# A Nanobody at the Strand Edge of a Microvirga DUF930 Protein

An arginine sits on a loop just past a helix in the DUF930 domain-containing protein from Microvirga, flanked by two leucines. That loop, the helix and a nearby β-strand formed the site for a 122-residue nanobody. All structures here were modeled, and every verdict on binding is a prediction drawn from them rather than a measurement.

Target sequence, possibly one domain of the protein: MLPLFEEETRLEQLCDLEAMAQIAALRLFLPDRVVAYAKADTRIVGDTLIADGAAFRSKRLWYGLSFTCGLSANRQAVESFAFTLGSEIPQRLWEKYNLPDPSLDSD

Starting nanobody: QVQLQESGGGLVQAGGSLRLSCAVSGSSVSLLTLDWYRQAPGKQRELVASLNSRGFTGYADSVKGRFTITRDNAKNTVYLQMNSLKPEDTAVYYCHAIDNTGADPDTAPEYWGQGTQVTVSS

A model of the two together, with the target as the first chain:
Amino acid sequence: MLPLFEEETRLEQLCDLEAMAQIAALRLFLPDRVVAYAKADTRIVGDTLIADGAAFRSKRLWYGLSFTCGLSANRQAVESFAFTLGSEIPQRLWEKYNLPDPSLDSD
Amino acid sequence: QVQLQESGGGLVQAGGSLRLSCAVSGSSVSLLTLDWYRQAPGKQRELVASLNSRGFTGYADSVKGRFTITRDNAKNTVYLQMNSLKPEDTAVYYCHAIDNTGADPDTAPEYWGQGTQVTVSS
Repeated sequence: MLPLFEEETRLEQLCDLEAMAQIAALRLFLPDRVVAYAKADTRIVGDTLIADGAAFRSKRLWYGLSFTCGLSANRQAVESFAFTLGSEIPQRLWEKYNLPDPSLDSD
Repeated sequence: QVQLQESGGGLVQAGGSLRLSCAVSGSSVSLLTLDWYRQAPGKQRELVASLNSRGFTGYADSVKGRFTITRDNAKNTVYLQMNSLKPEDTAVYYCHAIDNTGADPDTAPEYWGQGTQVTVSS
């Protein structure tokens, strides 16, 4: 029996990709990573994943993010999405929020 | 060619509400990413709210829970409902559109309205 959190991880990854696509479409950022649980755990209510304390990375800096990601009935696609952009997260808080240091990533 | 015409700005007391409208011609609101930006005197223009062709929304944290972007496809109009207004919301508000129907997102045309003044008195 696969643990239920494998499905939750897949849904989180699907929603993280959507968040990056939606943020990139604003033409203000070049998002390359989302951590949905940086400041708070995600939760799932019905077919909706809620990330009240997320963060995204753009150009080696982290920014606050929250989103609500509505999934299709078969949970294969995003049907609705709403997000809020927060301020830059100071580097001194990255470890506290489990945010990877970009200096450890290869190009 | 897409044209954007804002209306609905004005003077309002703190705690009050306004609804801005942006009438769109030359394309359908259902095909565009439509945004509201604002610019206060001496500040950079900043994103307020965004609504894409799939109905997905985004907001600046400073307006979270107070402002709502919507559209009416039949009237070809996008709205910004502004509630619980504060003096720091005082700015010129601009309607903005990106036409993503072309093949290359890097060259997608952008369009701006002329702006509408919102003044929130304390």

Residues are numbered sequentially along each chain, without an antibody numbering scheme, and all substitutions were in the nanobody.

In the starting model, CDR2 paired with the target's strand through backbone hydrogen bonds, while its Phe56 lay against both strand and helix. CDR3 gathered around the target's Arg27, with Glu110 supplying a salt bridge. This design served as the first lead.

## Design 1: R54K

Arg54, in CDR2, formed a salt bridge with the target's Glu18 and a hydrogen bond to the backbone of its Val78. Lysine at this position was predicted to be strongly unfavorable.

No reliable binding pose emerged. Lysine keeps the positive charge, so the result suggests a need for arginine's longer reach or its flat guanidinium group, which can donate hydrogen bonds in several directions.

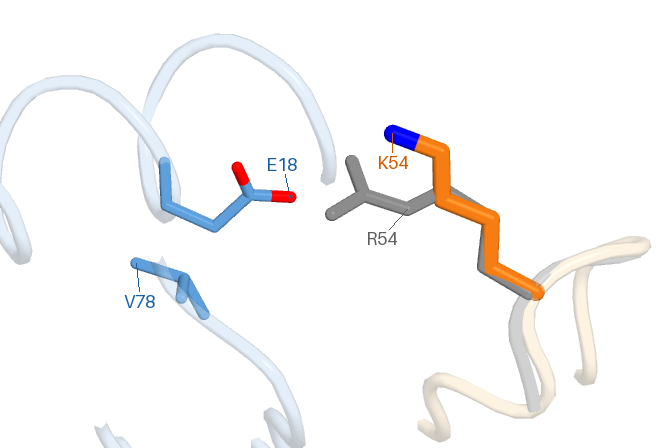
R54K beside the target's Glu18 and Val78, with the old side chain gray, the new one orange and target residues blue. In every panel, a dashed line is a polar contact in that particular model; the text goes by what most predictions agree on, which may be fewer bonds.

## Design 2: R54N

Asparagine next replaced the same arginine, which linked the target's Glu18 and Val78. With this substitution, predicted recognition of the target deteriorated sharply.

Again the nanobody could not be placed with confidence. Asparagine donates hydrogen bonds but is neutral and probably too short to span these partners. Arg54 stayed.

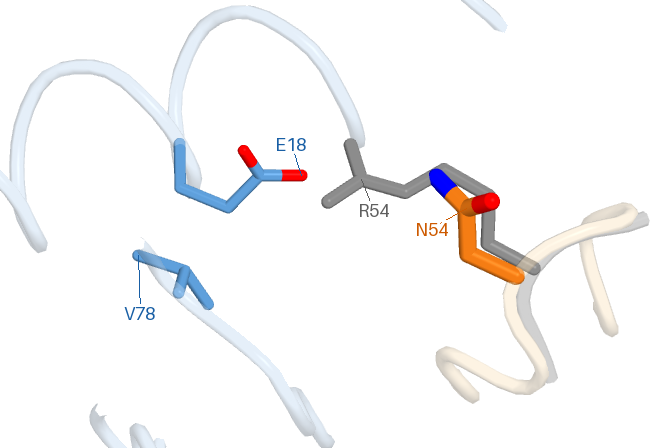
R54N with the target's Glu18 and Val78.

## Design 3: T57S

The backbone of Thr57, in CDR2, was hydrogen-bonded to the backbones of the target's Phe81 and Phe83. Relative to the current lead, serine lowered the computed affinity greatly.

The model offered no dependable pose. Serine retains the hydroxyl but lacks threonine's methyl group, and with it the β-branching that favors an extended backbone. The strand pairing may have relied on that preference.

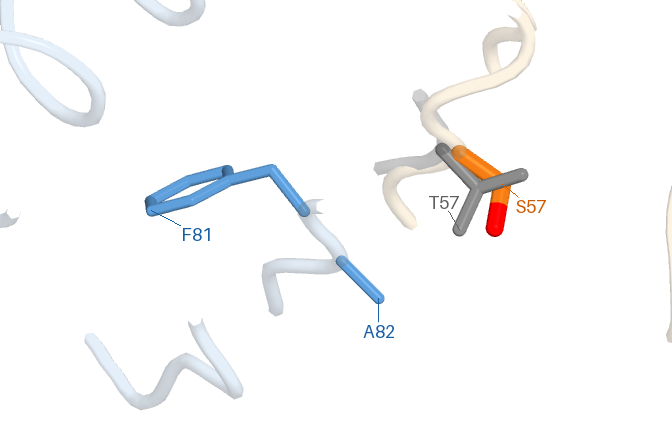
T57S laid onto the earlier design's pose, with the target's Phe81 and Ala82.

## Design 4: A108V

Ala108, in CDR3, made a backbone hydrogen bond to the target's Arg27. Against the current lead, the valine variant lost heavily on predicted affinity.

Its position on the target was uncertain. A branched side chain may have crowded the loop or disturbed the conformation that presented its backbone to the arginine.

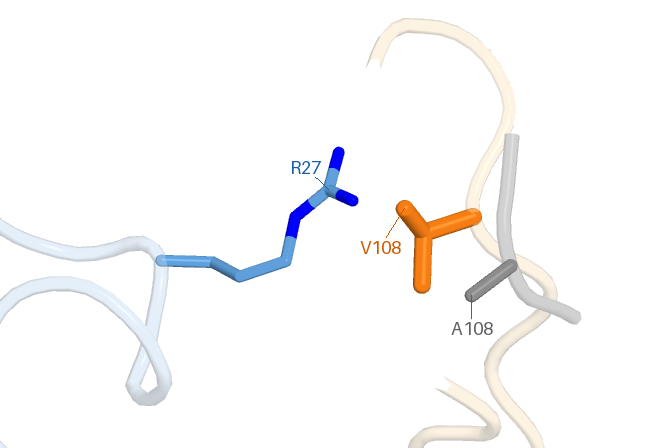
A108V next to the target's Arg27.

## Design 5: A108I

Isoleucine was then tried in place of Ala108, whose backbone bonded to the target's Arg27. With it installed, the nanobody was predicted to be a far inferior binder.

No convincing complex resulted. Isoleucine shares valine's branching and adds a carbon, so the same steric explanation could apply. Alanine was retained.

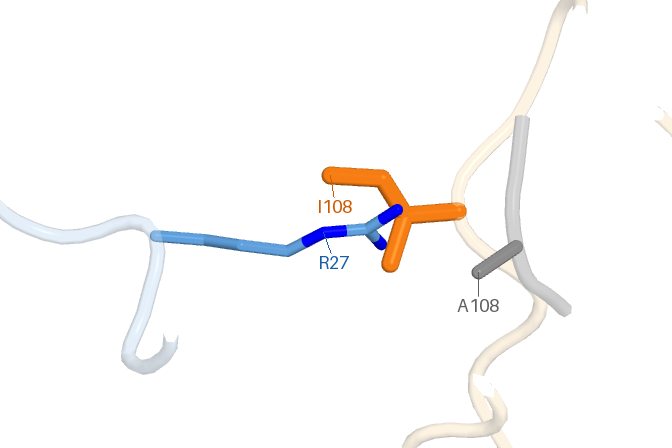
A108I laid onto the earlier design's pose, near the target's Arg27.

## Design 6: T57D

This design put aspartate in place of Thr57, the backbone partner of the target's Phe81 and Phe83. The computed effect on binding was highly unfavorable.

The binding mode was left unresolved. Aspartate is a poor strand former, and its charge would be costly to shield from water between paired strands. Either could have contributed.

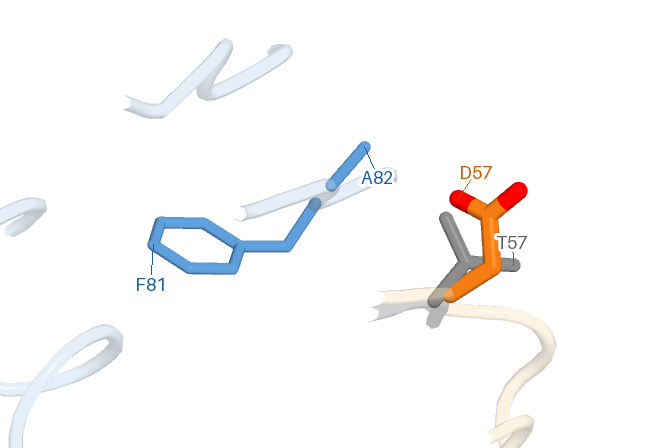
T57D laid onto the earlier design's pose, with the target's Phe81 and Ala82.

## Design 7: D106I

Asp106, in CDR3, only grazed the target's Arg27. When it became isoleucine, predicted recognition improved, and the variant became the current lead.

Isoleucine made equally little contact, so the interface offered no direct explanation. Removing a negative charge may have helped the loop itself, which also carried Asp104 and Glu110.

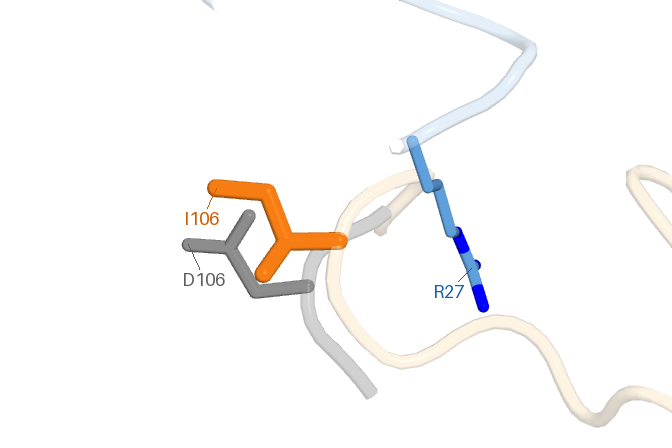
D106I near the target's Arg27.

## Design 8: T57V

Valine was substituted for Thr57, which still paired with the target's Phe81 and Phe83. The modeled affinity rose above that of the current lead, and T57V was carried forward with D106I.

Val57 kept the backbone bonds and added packing against the target's Ala82. Valine has nearly threonine's shape, with a methyl in place of the hydroxyl. It probably preserved the strand geometry while giving the alanine a nonpolar neighbor.

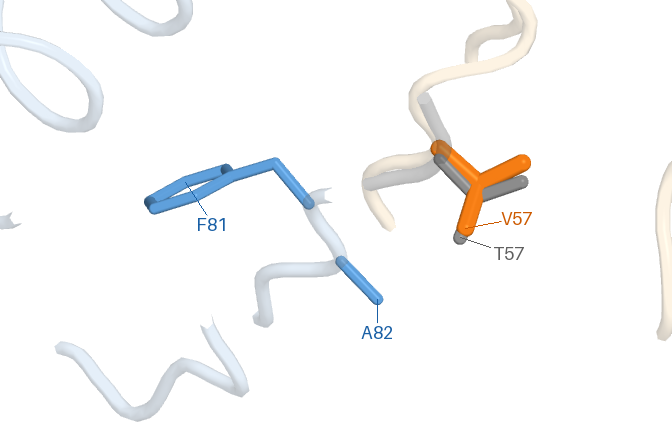
T57V with the target's Phe81 and Ala82.

## Design 9: G58L

Gly58, between the two strand-pairing residues of CDR2, brushed the target's Phe83. The leucine variant fell far behind the current lead in predicted affinity.

No trustworthy pose was found. Side chains alternate faces along a strand, so this one would point away from those of its two neighbors, plausibly into a space too tight for it.

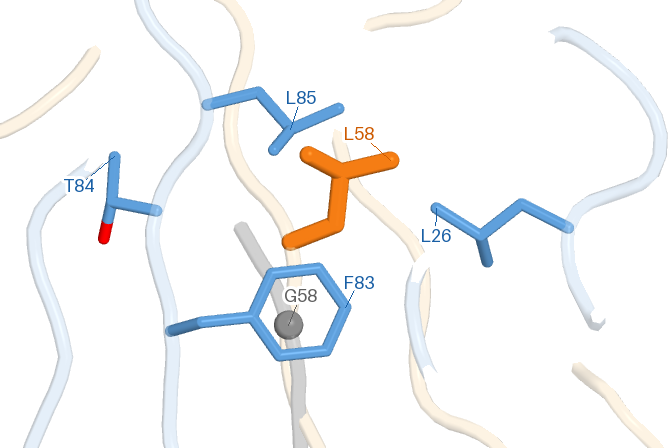
G58L among the target's Leu26, Phe83, Thr84 and Leu85.

## Design 10: V57I

Val57 bonded to the target's strand and rested against its Ala82. With isoleucine there, the nanobody was expected to be a much poorer binder.

The backbone bonds survived, but the Ala82 packing disappeared, as did a contact between the nanobody's Leu47 and the target's Leu28. One extra carbon on a rigid, branched side chain apparently shifted the fit.

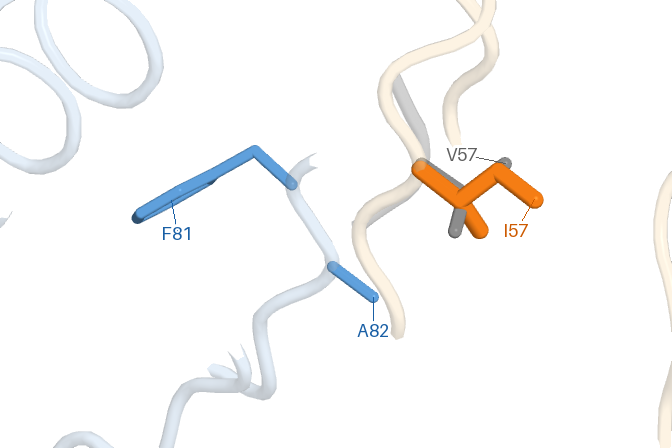
V57I with the target's Phe81 and Ala82.

## Design 11: V57M

Methionine was the next replacement for Val57, the residue lying against the target's Ala82. Its predicted effect was unfavorable, so valine remained.

Met57 kept both the backbone bonds and the Ala82 packing, and the contacts therefore did not explain the loss. A flexible chain may fit where isoleucine could not, while giving up valine's strand preference.

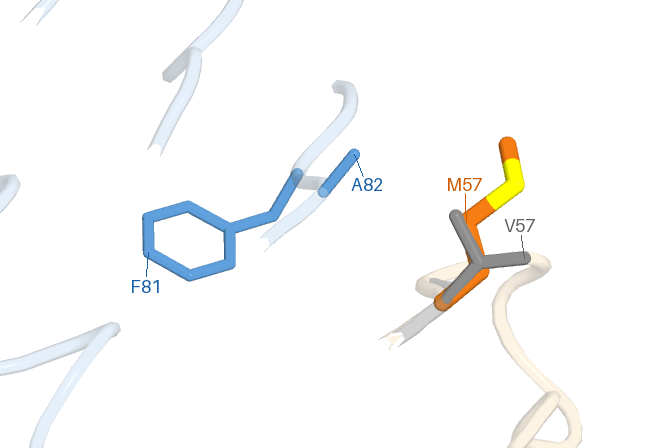
V57M with the target's Phe81 and Ala82.

## Design 12: A108I

Isoleucine again replaced Ala108 and its backbone link to the target's Arg27, now in a lead carrying T57V/D106I. Computed recognition deteriorated.

This time a pose was obtained, in which Ile108 lay against Arg27 but the backbone hydrogen bond was gone. Nonpolar contact seemed a poor exchange for that bond, consistent with the earlier results at this position.

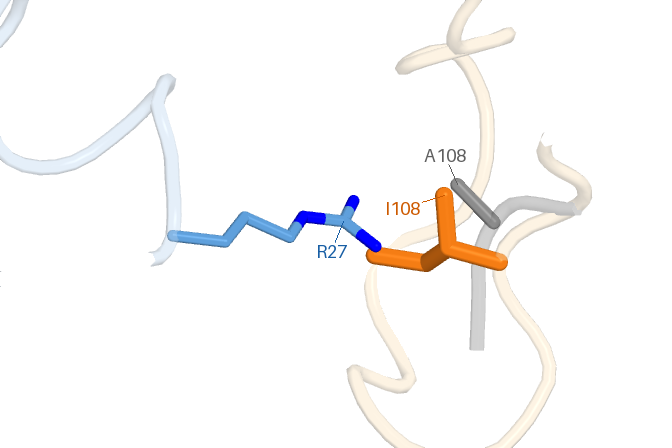
A108I beside the target's Arg27.

## Design 13: I106D

Ile106, in marginal contact with the target's Arg27, was returned to aspartate. Relative to the current lead, the predicted affinity was lowered.

Asp106 gained a backbone hydrogen bond to Arg27, so the visible contacts did not account for the decline. The result agreed with Design 7 in suggesting that a carboxylate was unwelcome here, even near an arginine.

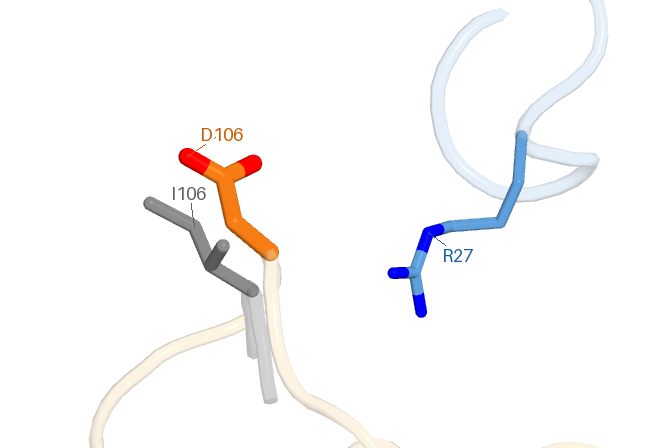
I106D near the target's Arg27.

## Design 14: I106S

Serine then took the place of Ile106 at the fringe of the target's Arg27. The variant roughly tied with the current lead on modeled affinity, and isoleucine was kept.

Ser106 made a backbone hydrogen bond to Arg27, as aspartate had. Since a small polar residue matched a large nonpolar one, the benefit of D106I probably came from losing the charge.

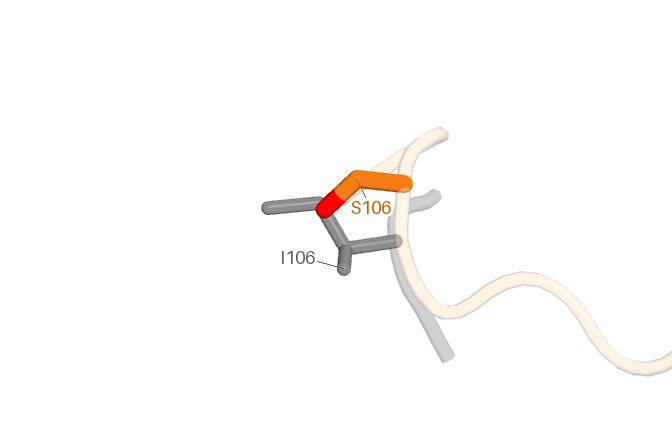
I106S, with no target residue close enough to be drawn.

## Design 15: D35G

Asp35, in CDR1, had no persistent contact with the target. With glycine installed, the nanobody was predicted to be a superior binder, and it became the current lead.

Gly35 made no steady contact either, but the nearby framework engaged differently. The nanobody's Tyr37 gained a hydrogen bond to the backbone of the target's Leu26, and its Leu47 traded the target's Leu28 for Leu85. Removing the charged side chain may have let this face settle against the leucines.

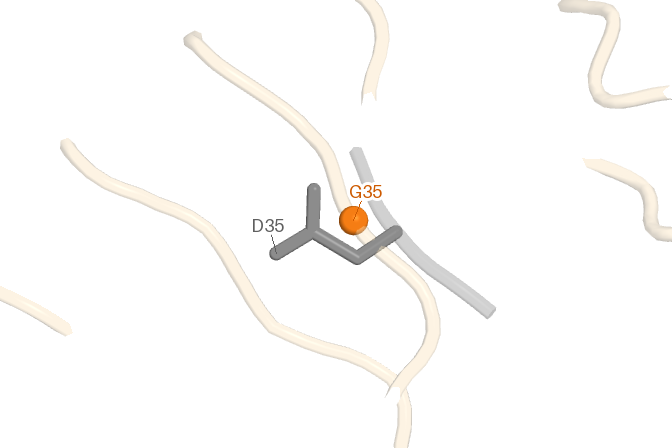
D35G, with no target residue near enough to be shown.

## Design 16: I106E

In the current lead, Ile106 made a backbone hydrogen bond to the target's Arg27. Glutamate in its place was computed to be markedly unfavorable.

That bond persisted, but the nanobody's Glu110 lost its salt bridge to Arg27, and its Lys64 lost a hydrogen bond to the target's Thr84. As with aspartate, added negative charge may have unsettled an already acidic loop.

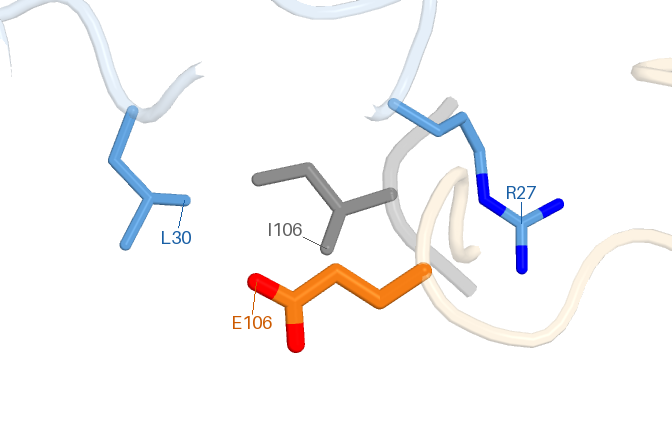
I106E with the target's Arg27 and Leu30.

## Design 17: I106V

Valine was tried for Ile106, whose backbone bonded to the target's Arg27. Predicted recognition continued essentially unaltered, and the lead stood.

Val106 had only a glancing contact with Arg27. That backbone bond thus appeared dispensable, and the position seemed tolerant of different uncharged side chains.

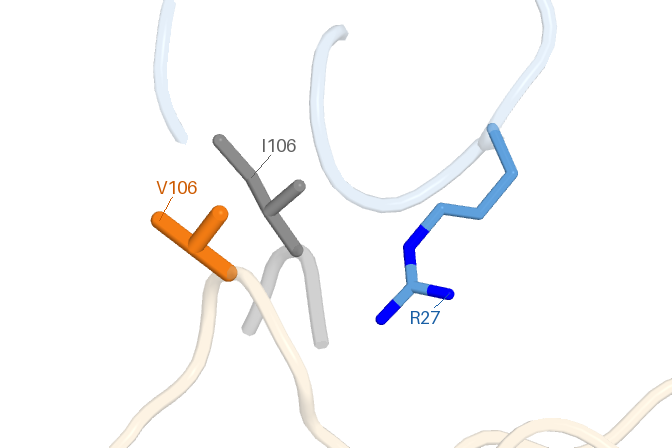
I106V near the target's Arg27.

## Design 18: G58W

Tryptophan replaced Gly58, which lightly touched the target's Phe83. Relative to the current lead, the expected affinity dropped steeply.

As with leucine, no credible pose emerged. The large indole ring probably could not be housed without forcing the paired strands apart.

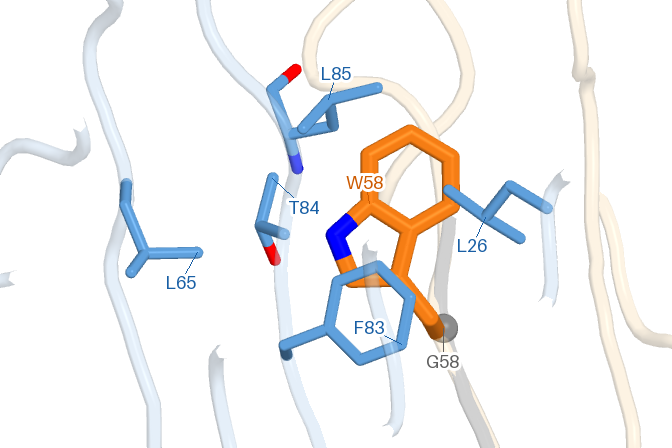
G58W laid onto the earlier design's pose, among the target's Leu26, Leu65, Phe83, Thr84 and Leu85.

## What the target asks of a binder

The best design was Design 15, carrying D35G/T57V/D106I. Its interface was modeled with confidence, and its predicted binding was far better than that of the starting nanobody.

Final sequence: QVQLQESGGGLVQAGGSLRLSCAVSGSSVSLLTLGWYRQAPGKQRELVASLNSRGFVGYADSVKGRFTITRDNAKNTVYLQMNSLKPEDTAVYYCHAIDNTGADPITAPEYWGQGTQVTVSS

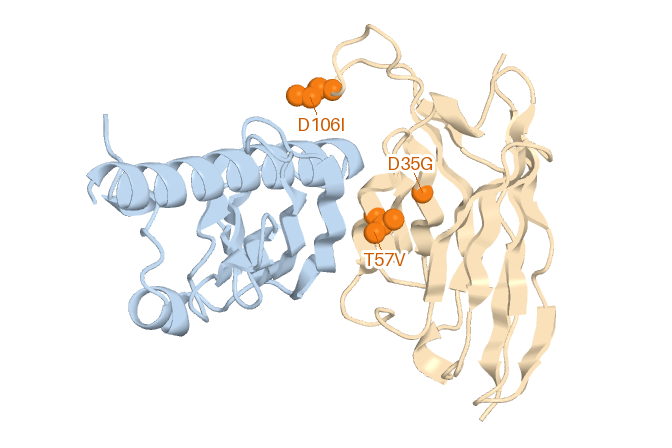
The final complex, with the target pale blue, the nanobody pale orange and the side chains that differ from the start as orange spheres.

The predictions favored a close backbone pairing with the target's strand from Phe81 to Leu85, made by the nanobody's Val57, Tyr59 and Asp61. Position 57 was best served by a compact, β-branched, nonpolar side chain against the target's Ala82; smaller, longer and charged replacements all fared worse. Position 58 favored glycine over either bulky residue tried.

Near the helix, the nanobody's Phe56 provided broad packing and Asn52 bonded to the target's Gln22, though neither was varied. Position 54 favored arginine. In the final model it kept its bond to the target's Val78 backbone but not the Glu18 salt bridge, so charge pairing alone probably did not explain that preference.

Around the target's Arg27, the predictions favored backbone hydrogen bonds from CDR3 and the salt bridge from Glu110, with a small alanine at 108 and an uncharged residue at 106. Glycine at 35 accompanied the engagement of Tyr37 and Leu47 with the target's leucines. The features to avoid were bulk at 58 and 108, and acidic side chains at 35, 57 and 106.